# Substitutions in a nanobody designed against an archaeal RNA-processing protein

The target was an RNA-processing protein from an Altiarchaeales archaeon.

Target sequence: MQYISIPEERLGVLLKSKREIENKTGTKITVQDTQVSIDGDALNEWIARDIVEAIGSGFEPNIALTLLNENQIFELISIKDFSTSKKDFERRKSRIIGTKGKVIRNLERLTQTKIRVHDKTVGIIGSHEDVHLAKEAILSILSGSKHSTAYRMIEKELKRRELFEF

Starting nanobody, numbered sequentially along the chain: QVQLQESGGGLVQPGGSLRLSCAASGSTSSIFFKGWYRQAPGKQRELVAAIDIVGNTLYADSVKGRFTISRDNAKNTVYLQMNSLKPEDTAVYYCTATTKFPAYSYWGQGTQVTVSS

In silico complex, binder last:
Amino acid sequence: MQYISIPEERLGVLLKSKREIENKTGTKITVQDTQVSIDGDALNEWIARDIVEAIGSGFEPNIALTLLNENQIFELISIKDFSTSKKDFERRKSRIIGTKGKVIRNLERLTQTKIRVHDKTVGIIGSHEDVHLAKEAILSILSGSKHSTAYRMIEKELKRRELFEF
Amino acid sequence: QVQLQESGGGLVQPGGSLRLSCAASGSTSSIFFKGWYRQAPGKQRELVAAIDIVGNTLYADSVKGRFTISRDNAKNTVYLQMNSLKPEDTAVYYCTATTKFPAYSYWGQGTQVTVSS
């Protein structure tokens, strides 16, 4: 059995999709306050936990359920791990989001990933290579690099991939 | 499709160590998890440890801090380092490779681990 907590404001979203997650993963999901219990075969519990955690980190259920696909992975980055104070945390969180969400949209477009910022975390869903690239860019921005530096790093890697695909 | 070959099992005294190896061959491109299960006489088969394609791991509570799963992707090989072995760890250990959806597990033939004084 696996246990995971998700933000209270995300419980309604989880409950709406609970039955579909259970059916597709062969697990039983029980919600008690903010604690979610997942019971089934151990690896099925692991897949279901990723989906539940993605919903808790701000993803719509239809996007979180793409984690059922063999080439889709979920990564979670703690913004708090880069922060020395509440003010510093809010500053770093703001840098990832950008004005009206522009930074997130640019990262999603460049890396072909889905990215959500919720509470203290940045979640990334996509293919293994794409998520790795988005994660490196996000870690760079959280560490203090300019947005343009992170975008150029992505574009350089995408160009390298084109050269190796023939 | 996927063939799995375990090695490294045997007889060991309590407190001793063993390292299990599992070589994978065949069509492995759809494998998302690699891991180890064990089955003791008269007990149900249980997950011991697993590792996903990004390197995240899962351990049974009974082996946490004593066992370590690792991999060498170049050799298509997964390892289980078992330290501080106890008589309760006595079982047949199976290597597994598992797809994500639909979930399907390939199994090795098993290797015996016996912990006895």
């Amino acid at each position: 059995m696996q246990y995971i907590s998700i933000p209270e404001e995300r419980l309604g979203v989880l409950l709406k999709s609970k039955r579909e997650i259970e059916n597709k993963t062969g697990t039983k999901i029980t919600v008690q306050d903010t604690q979610v219990s997942i019971d089934g075969d151990a690896l099925n519990e692991w897949i279901a936990r990723d989906i539940v955690e993605a919903i808790g980190s701000g993803f719509e259920p239809n996007i979180a359920l793409t984690l059922l696909n063999e080439n889709q992975i979920f990564e979670l980055i703690s913004i708090k791990d880069f922060s020395t104070s509440k003010k510093d945390f809010e500053r770093r969180k703001s840098r990832i989001i950008g004005t009206k969400g522009k930074v997130i949209r640019n990262l999603e477009r460049l890396t072909q990933t889905k990215i959500r910022v919720h509470d203290k975390t940045v979640g990334i869903i996509g293919s293994h290579e794409d998520v790795h690239l988005a994660k490196e860019a996000i870690l760079s921005i959280l560490s203090g690099s300019k947005h343009s530096t992170a975008y150029r790093m992505i574009e350089k890697e995408l160009k390298r991939r084109e050269l190796f695909e023939f | 499709q996927v063939q799995l070959q375990e090695s490294g099992g045997g007889l060991v005294q309590p407190g001793g160590s063993l390292r299990l190896s599992c070589a994978a061959s065949g069509s492995t491109s759809s494998i998302f998890f690699k891991g180890w299960y064990r089955q003791a006489p008269g007990k149900q088969r249980e997950l011991v440890a697993a590792i996903d394609i990004v390197g995240n791991t899962l351990y049974a509570d009974s082996v946490k801090g004593r066992f370590t799963i690792s991999r060498d992707n170049a050799k298509n090989t997964v390892y289980l380092q078992m330290n501080s072995l106890k008589p309760e760890d006595t079982a047949v250990y199976y290597c597994t490779a598992t797809t994500k959806f639909p979930a399907y597990s390939y199994w090795g033939q098993g290797t015996q681990v016996t912990v006895s004084s």

All structures here were computed, and the effect of each substitution was judged from the predicted interface rather than measured.

## Step 1: T99S

The CDR3 substitution T99S was predicted to be neutral. Neither threonine nor serine made a consistent contact with the target, so the lost methyl group probably had little part in the interface. The starting design remained the best design so far.

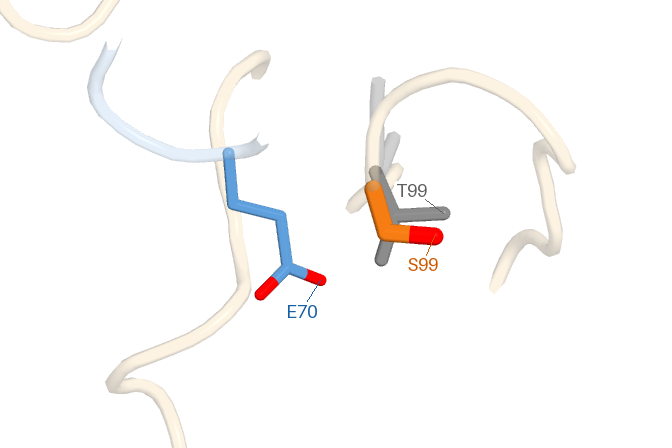
T99S near target E70, with the old side chain in gray, the new one in orange and the target in blue. Each close-up shows one of several predicted models, with close polar atoms joined by dashes; the text follows the consensus of the predictions, so the two can differ.

## Step 2: F32R

With F32R in CDR1, the modelled interface deteriorated sharply, and the substitution was dropped. F32 had rested against I73, on a strand of the target, whereas the arginine variant could not be placed reliably. A flexible, charged side chain was probably a poor replacement for an aromatic ring against this hydrophobic residue.

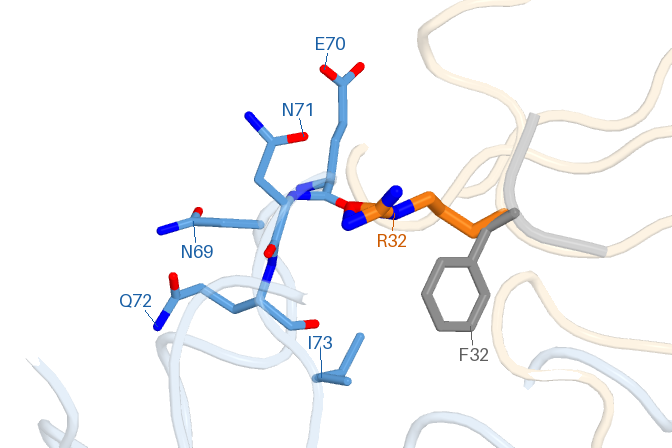
F32R shown with target N69, E70, N71, Q72 and I73.

## Step 3: L58Y

L58Y, in CDR2, gave a much poorer predicted binder and was not kept. The leucine had packed against W46 on a target helix, and with tyrosine no dependable binding arrangement emerged. Aromatic rings often pair well with tryptophan, but the longer, more rigid tyrosine may not have fitted this space.

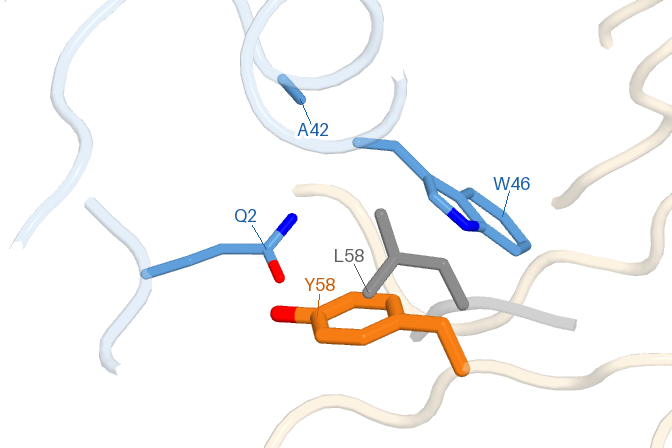
L58Y beside target Q2, A42 and W46.

## Step 4: F32G, L58Y and F101I

Combining F32G, L58Y and F101I, one in each CDR, made predicted binding far weaker. The original residues had met target I73, W46 and L68, respectively, and the variant's position on the target was uncertain. L58Y had been damaging alone and could have accounted for the result, leaving the effects of the other two unresolved. None was carried forward.

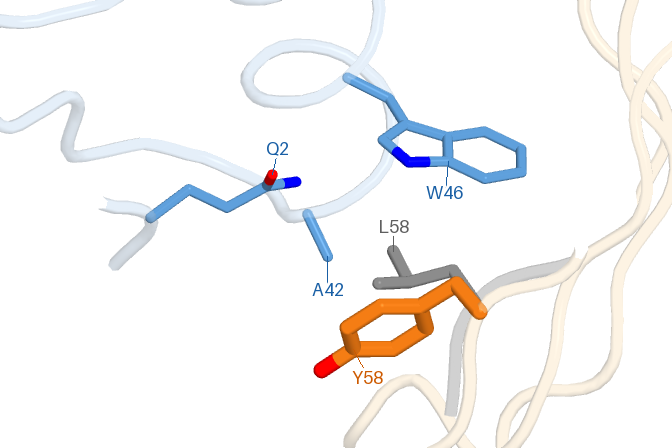
L58Y, one of this step's substitutions, with target Q2, A42 and W46.

## Step 5: I53F and V54N

The CDR2 pair I53F and V54N was predicted to be strongly deleterious and was set aside. Both original side chains had lain against target I73, with V54 also reaching target H128. The variant gave no trustworthy complex in which to read new contacts. Extra bulk at position 53 or a polar amide at position 54 could have disturbed this packing, but the step did not separate them.

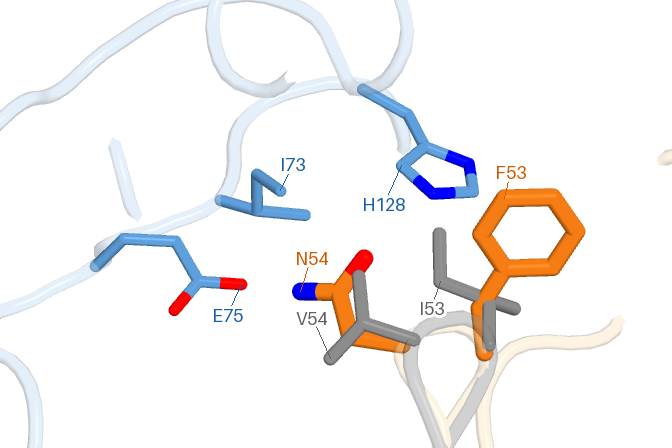
I53F and V54N, with the variant laid onto the earlier design's pose, near target I73, E75 and H128.

## Step 6: K100M

Predicted binding was far weaker after K100M in CDR3, so the lysine stayed. K100 had packed against target I47 and E70 while hydrogen bonding to the backbone of target L67 and Q72. Methionine offers a similarly long chain but has no amino group to donate to backbone carbonyls. That loss plausibly explained why the variant found no well-defined position on the target.

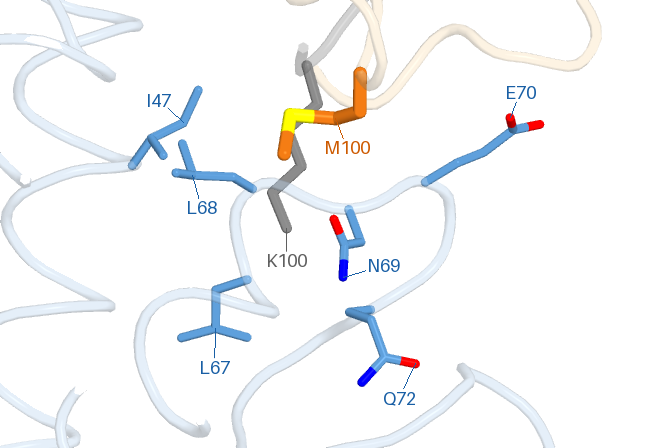
K100M among target I47, L67, L68, N69, E70 and Q72.

## Step 7: F33Y and D52F

F33Y in CDR1 and D52F in CDR2 together produced a much poorer predicted binder, and both were discarded. F33 had covered target L43, W46 and I47, a hydrophobic helix face, and D52 had also leaned on W46. The variant's placement was unreliable. Burying a hydroxyl or crowding the tryptophan with another ring were both possible causes.

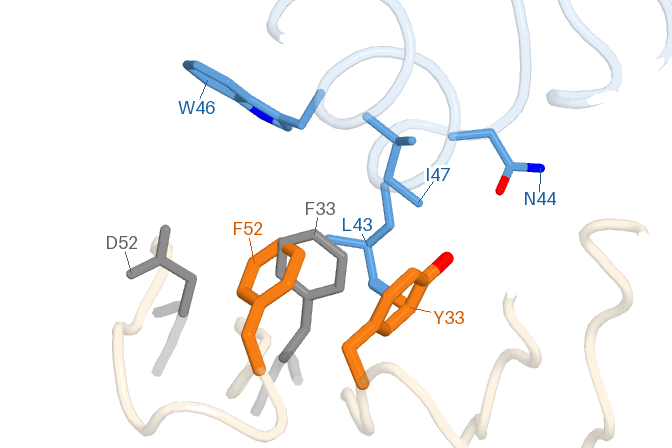
F33Y and D52F with target L43, N44, W46 and I47.

## Step 8: S30G and T98S

The modelled interface improved with S30G in CDR1 and T98S in CDR3, and this variant became the best design so far. Position 30 only grazed target E70, before and after. T98 had packed against target L43, which the smaller serine merely brushed. These contacts did not explain the gain. Smaller residues may have let the loops settle more comfortably, though neither substitution could be credited alone.

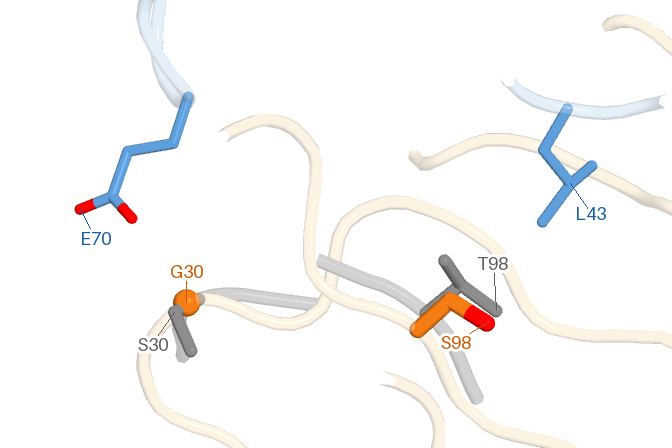
T98S and S30G with target L43 and E70.

## Step 9: F32D and A50G

Adding F32D in CDR1 and A50G in CDR2 to the step 8 design was predicted to be highly deleterious, and neither was retained. F32 had contacted target I73, but the aspartate found no lasting partner. The packing of A50 against target W46 dwindled to a marginal touch with glycine.

The nanobody also shifted. Its Y37 now met target A42 and hydrogen bonded to target E45, and its Q44 reached target M1. Meanwhile, binder F33, L47 and V54 lost their respective contacts with target I47, A42 and I73. The new contacts apparently did not make up for the lost hydrophobic packing.

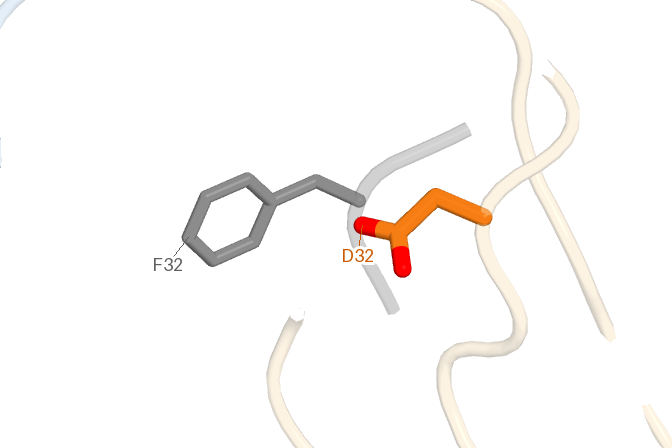
F32D, with the old binder laid onto the new pose and no target residue close enough to be drawn.

## Step 10: K100R

K100R caused a large deterioration of the modelled interface and was rejected. The lysine had still been lying against target I47 and E70 and bonding to the backbone of target L67 and Q72. With arginine, the complex could not be modelled with confidence. Taken with K100M, this suggested that neither length nor positive charge was enough, and that the site suited lysine's compact amino group better than a broad, flat guanidinium.

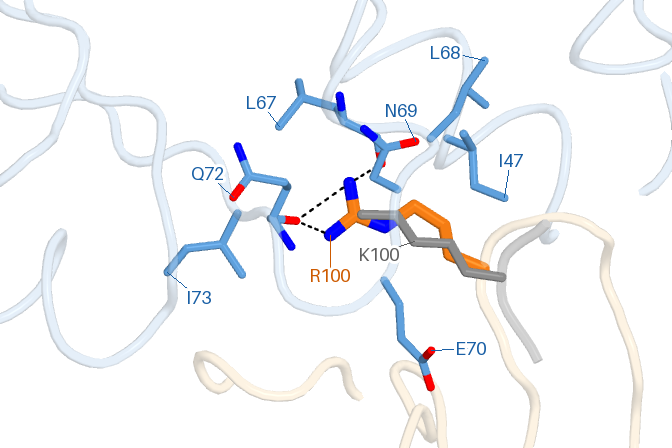
K100R with target I47, L67, L68, N69, E70, Q72 and I73.

## Step 11: D52N, T99S and F101L

D52N in CDR2, with T99S and F101L in CDR3, yielded a better predicted binder, which became the best design so far. N52 packed against target W46 as the aspartate had, and position 99 still lacked a regular contact. Position 101 changed partners, from target L68 with phenylalanine to target T25 and I47 with leucine.

Leucine may have fitted that helical surface better, and a neutral amide may have been easier to bury beside tryptophan than a carboxylate. T99S had been neutral in step 1, making the other two the likelier contributors, but neither was tested alone.

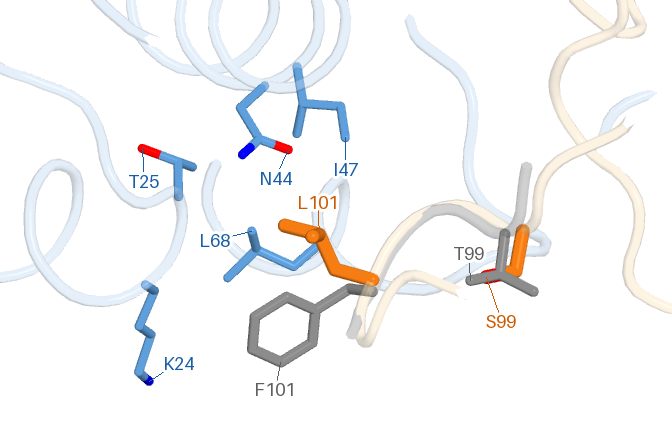
F101L and T99S with target K24, T25, N44, I47 and L68.

## Step 12: N52P

Predicted binding was weaker with N52P, so the asparagine was kept. Proline preserved the packing against target W46, which also gained a contact with binder F32 and a backbone hydrogen bond involving binder N56. However, binder I53 lost its contact with target H128. Proline's constrained backbone may have reshaped CDR2 at a cost that outweighed the added contacts.

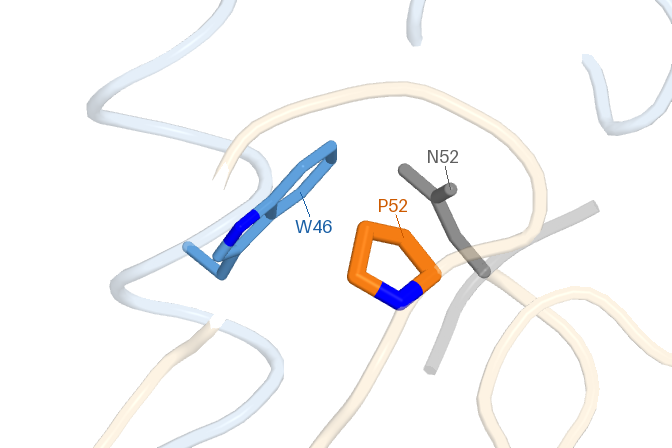
N52P beside target W46.

## Step 13: G30N and V54T

G30N in CDR1 and V54T in CDR2 left the modelled interface about as good as before, and the best design so far stood. Like glycine, N30 only skimmed target E70. T54 kept valine's contact with target I73 but not the one with target H128. Threonine's similar branched shape may have made the exchange tolerable, although opposing effects of the two substitutions could not be excluded.

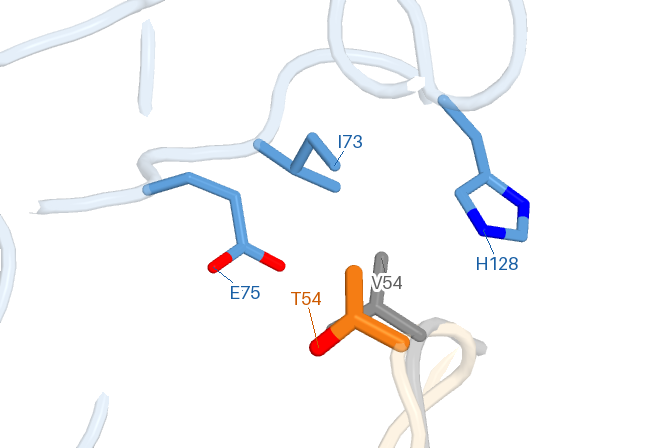
V54T with target I73, E75 and H128.

## Step 14: F32I, F33W and L101F

F32I and F33W in CDR1, together with the CDR3 reversion L101F, were predicted to be severely deleterious and were not adopted. Beforehand, F32 had contacted target I73, F33 had spanned target L43, W46 and I47, and L101 had met target T25 and I47. Afterwards, no convincing docked arrangement remained. Earlier designs had accommodated F101, so the CDR1 changes were the likelier cause, perhaps through a lost ring at position 32 or an oversized one at 33.

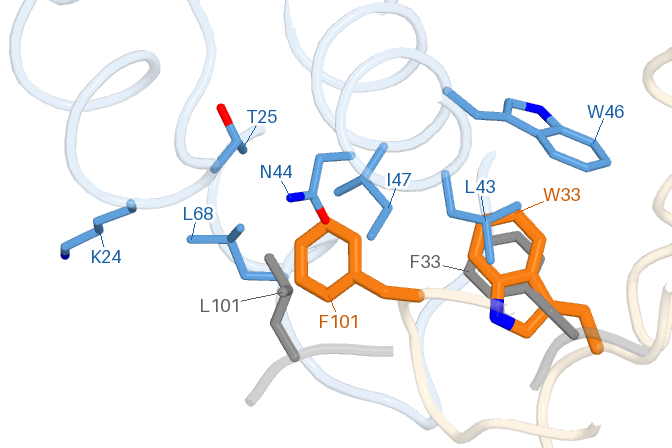
L101F and F33W, with the variant laid onto the earlier design's pose, near target T25, L43, W46, I47 and L68.

## Step 15: V54G

With V54G in CDR2, predicted binding became much stronger, and the substitution was kept. Valine had packed against target I73 and H128, whereas glycine made a backbone hydrogen bond to H132, on a target helix. Elsewhere, binder N56 gained a hydrogen bond to target E75, and binder F32 gained packing against target E70. Removing the branched side chain, a feature threonine had preserved, probably let the loop bend or approach closely enough to form these bonds.

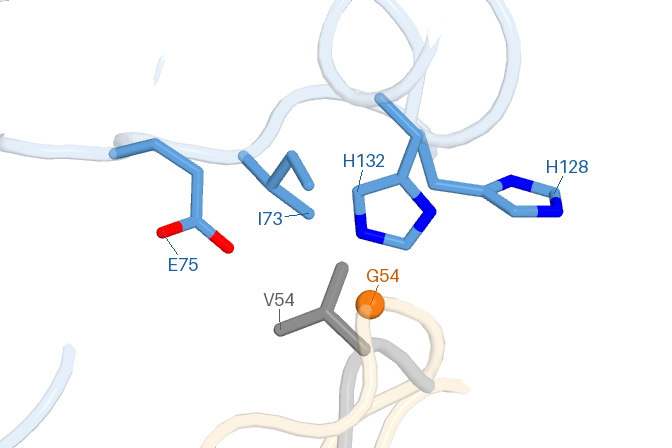
V54G with target I73, E75, H128 and H132.

## The final design

The step 15 design was the best overall and a far better predicted binder than the start, with a confidently modelled interface. It carried S30G, D52N, V54G, T98S, T99S and F101L.

Final sequence: QVQLQESGGGLVQPGGSLRLSCAASGSTSGIFFKGWYRQAPGKQRELVAAINIGGNTLYADSVKGRFTISRDNAKNTVYLQMNSLKPEDTAVYYCTASSKLPAYSYWGQGTQVTVSS

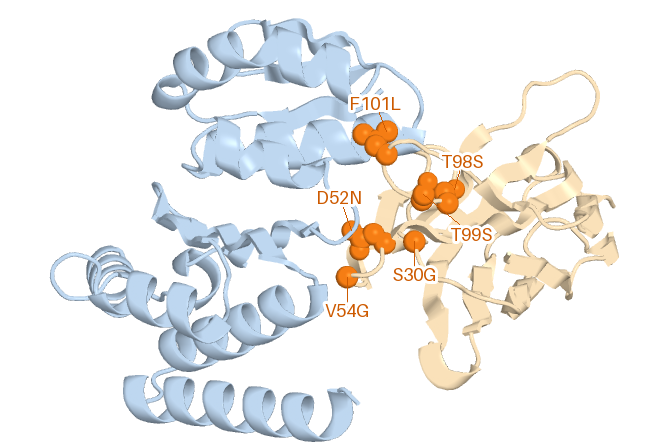
The whole final complex, with the target in pale blue, the binder in pale orange and the side chains that differ from the start as orange spheres.

## What the predictions favored against this target

The predictions favored hydrophobic cover for the target helix bearing A42, L43, W46 and I47. In the final model, binder F33 spanned the last three, while framework L47 met target A42. Binder N52, N56 and L58 gathered around target W46, and binder L101 lay against target T25 and I47. Phenylalanine was also preferred at binder position 32, against target E70 and I73.

Hydrogen bonds completed the interface. Lysine was favored at binder position 100, where it finally bonded to the backbone of target L67, N69 and Q72. Glycine was favored at position 54, bonding to target H132 while nearby N56 bonded to target E75. Binder G30 made a backbone hydrogen bond to target E70, though that position appeared more tolerant.

The predictions argued against charge at binder position 32, tyrosine at 58, proline at 52, and methionine or arginine at 100. Larger side chains at 33, 52 and 53 also fared badly, but only combinations tested them. Overall, the modelled target favored a binder that kept F32, F33, L58 and K100 and surrounded them with compact, uncharged residues.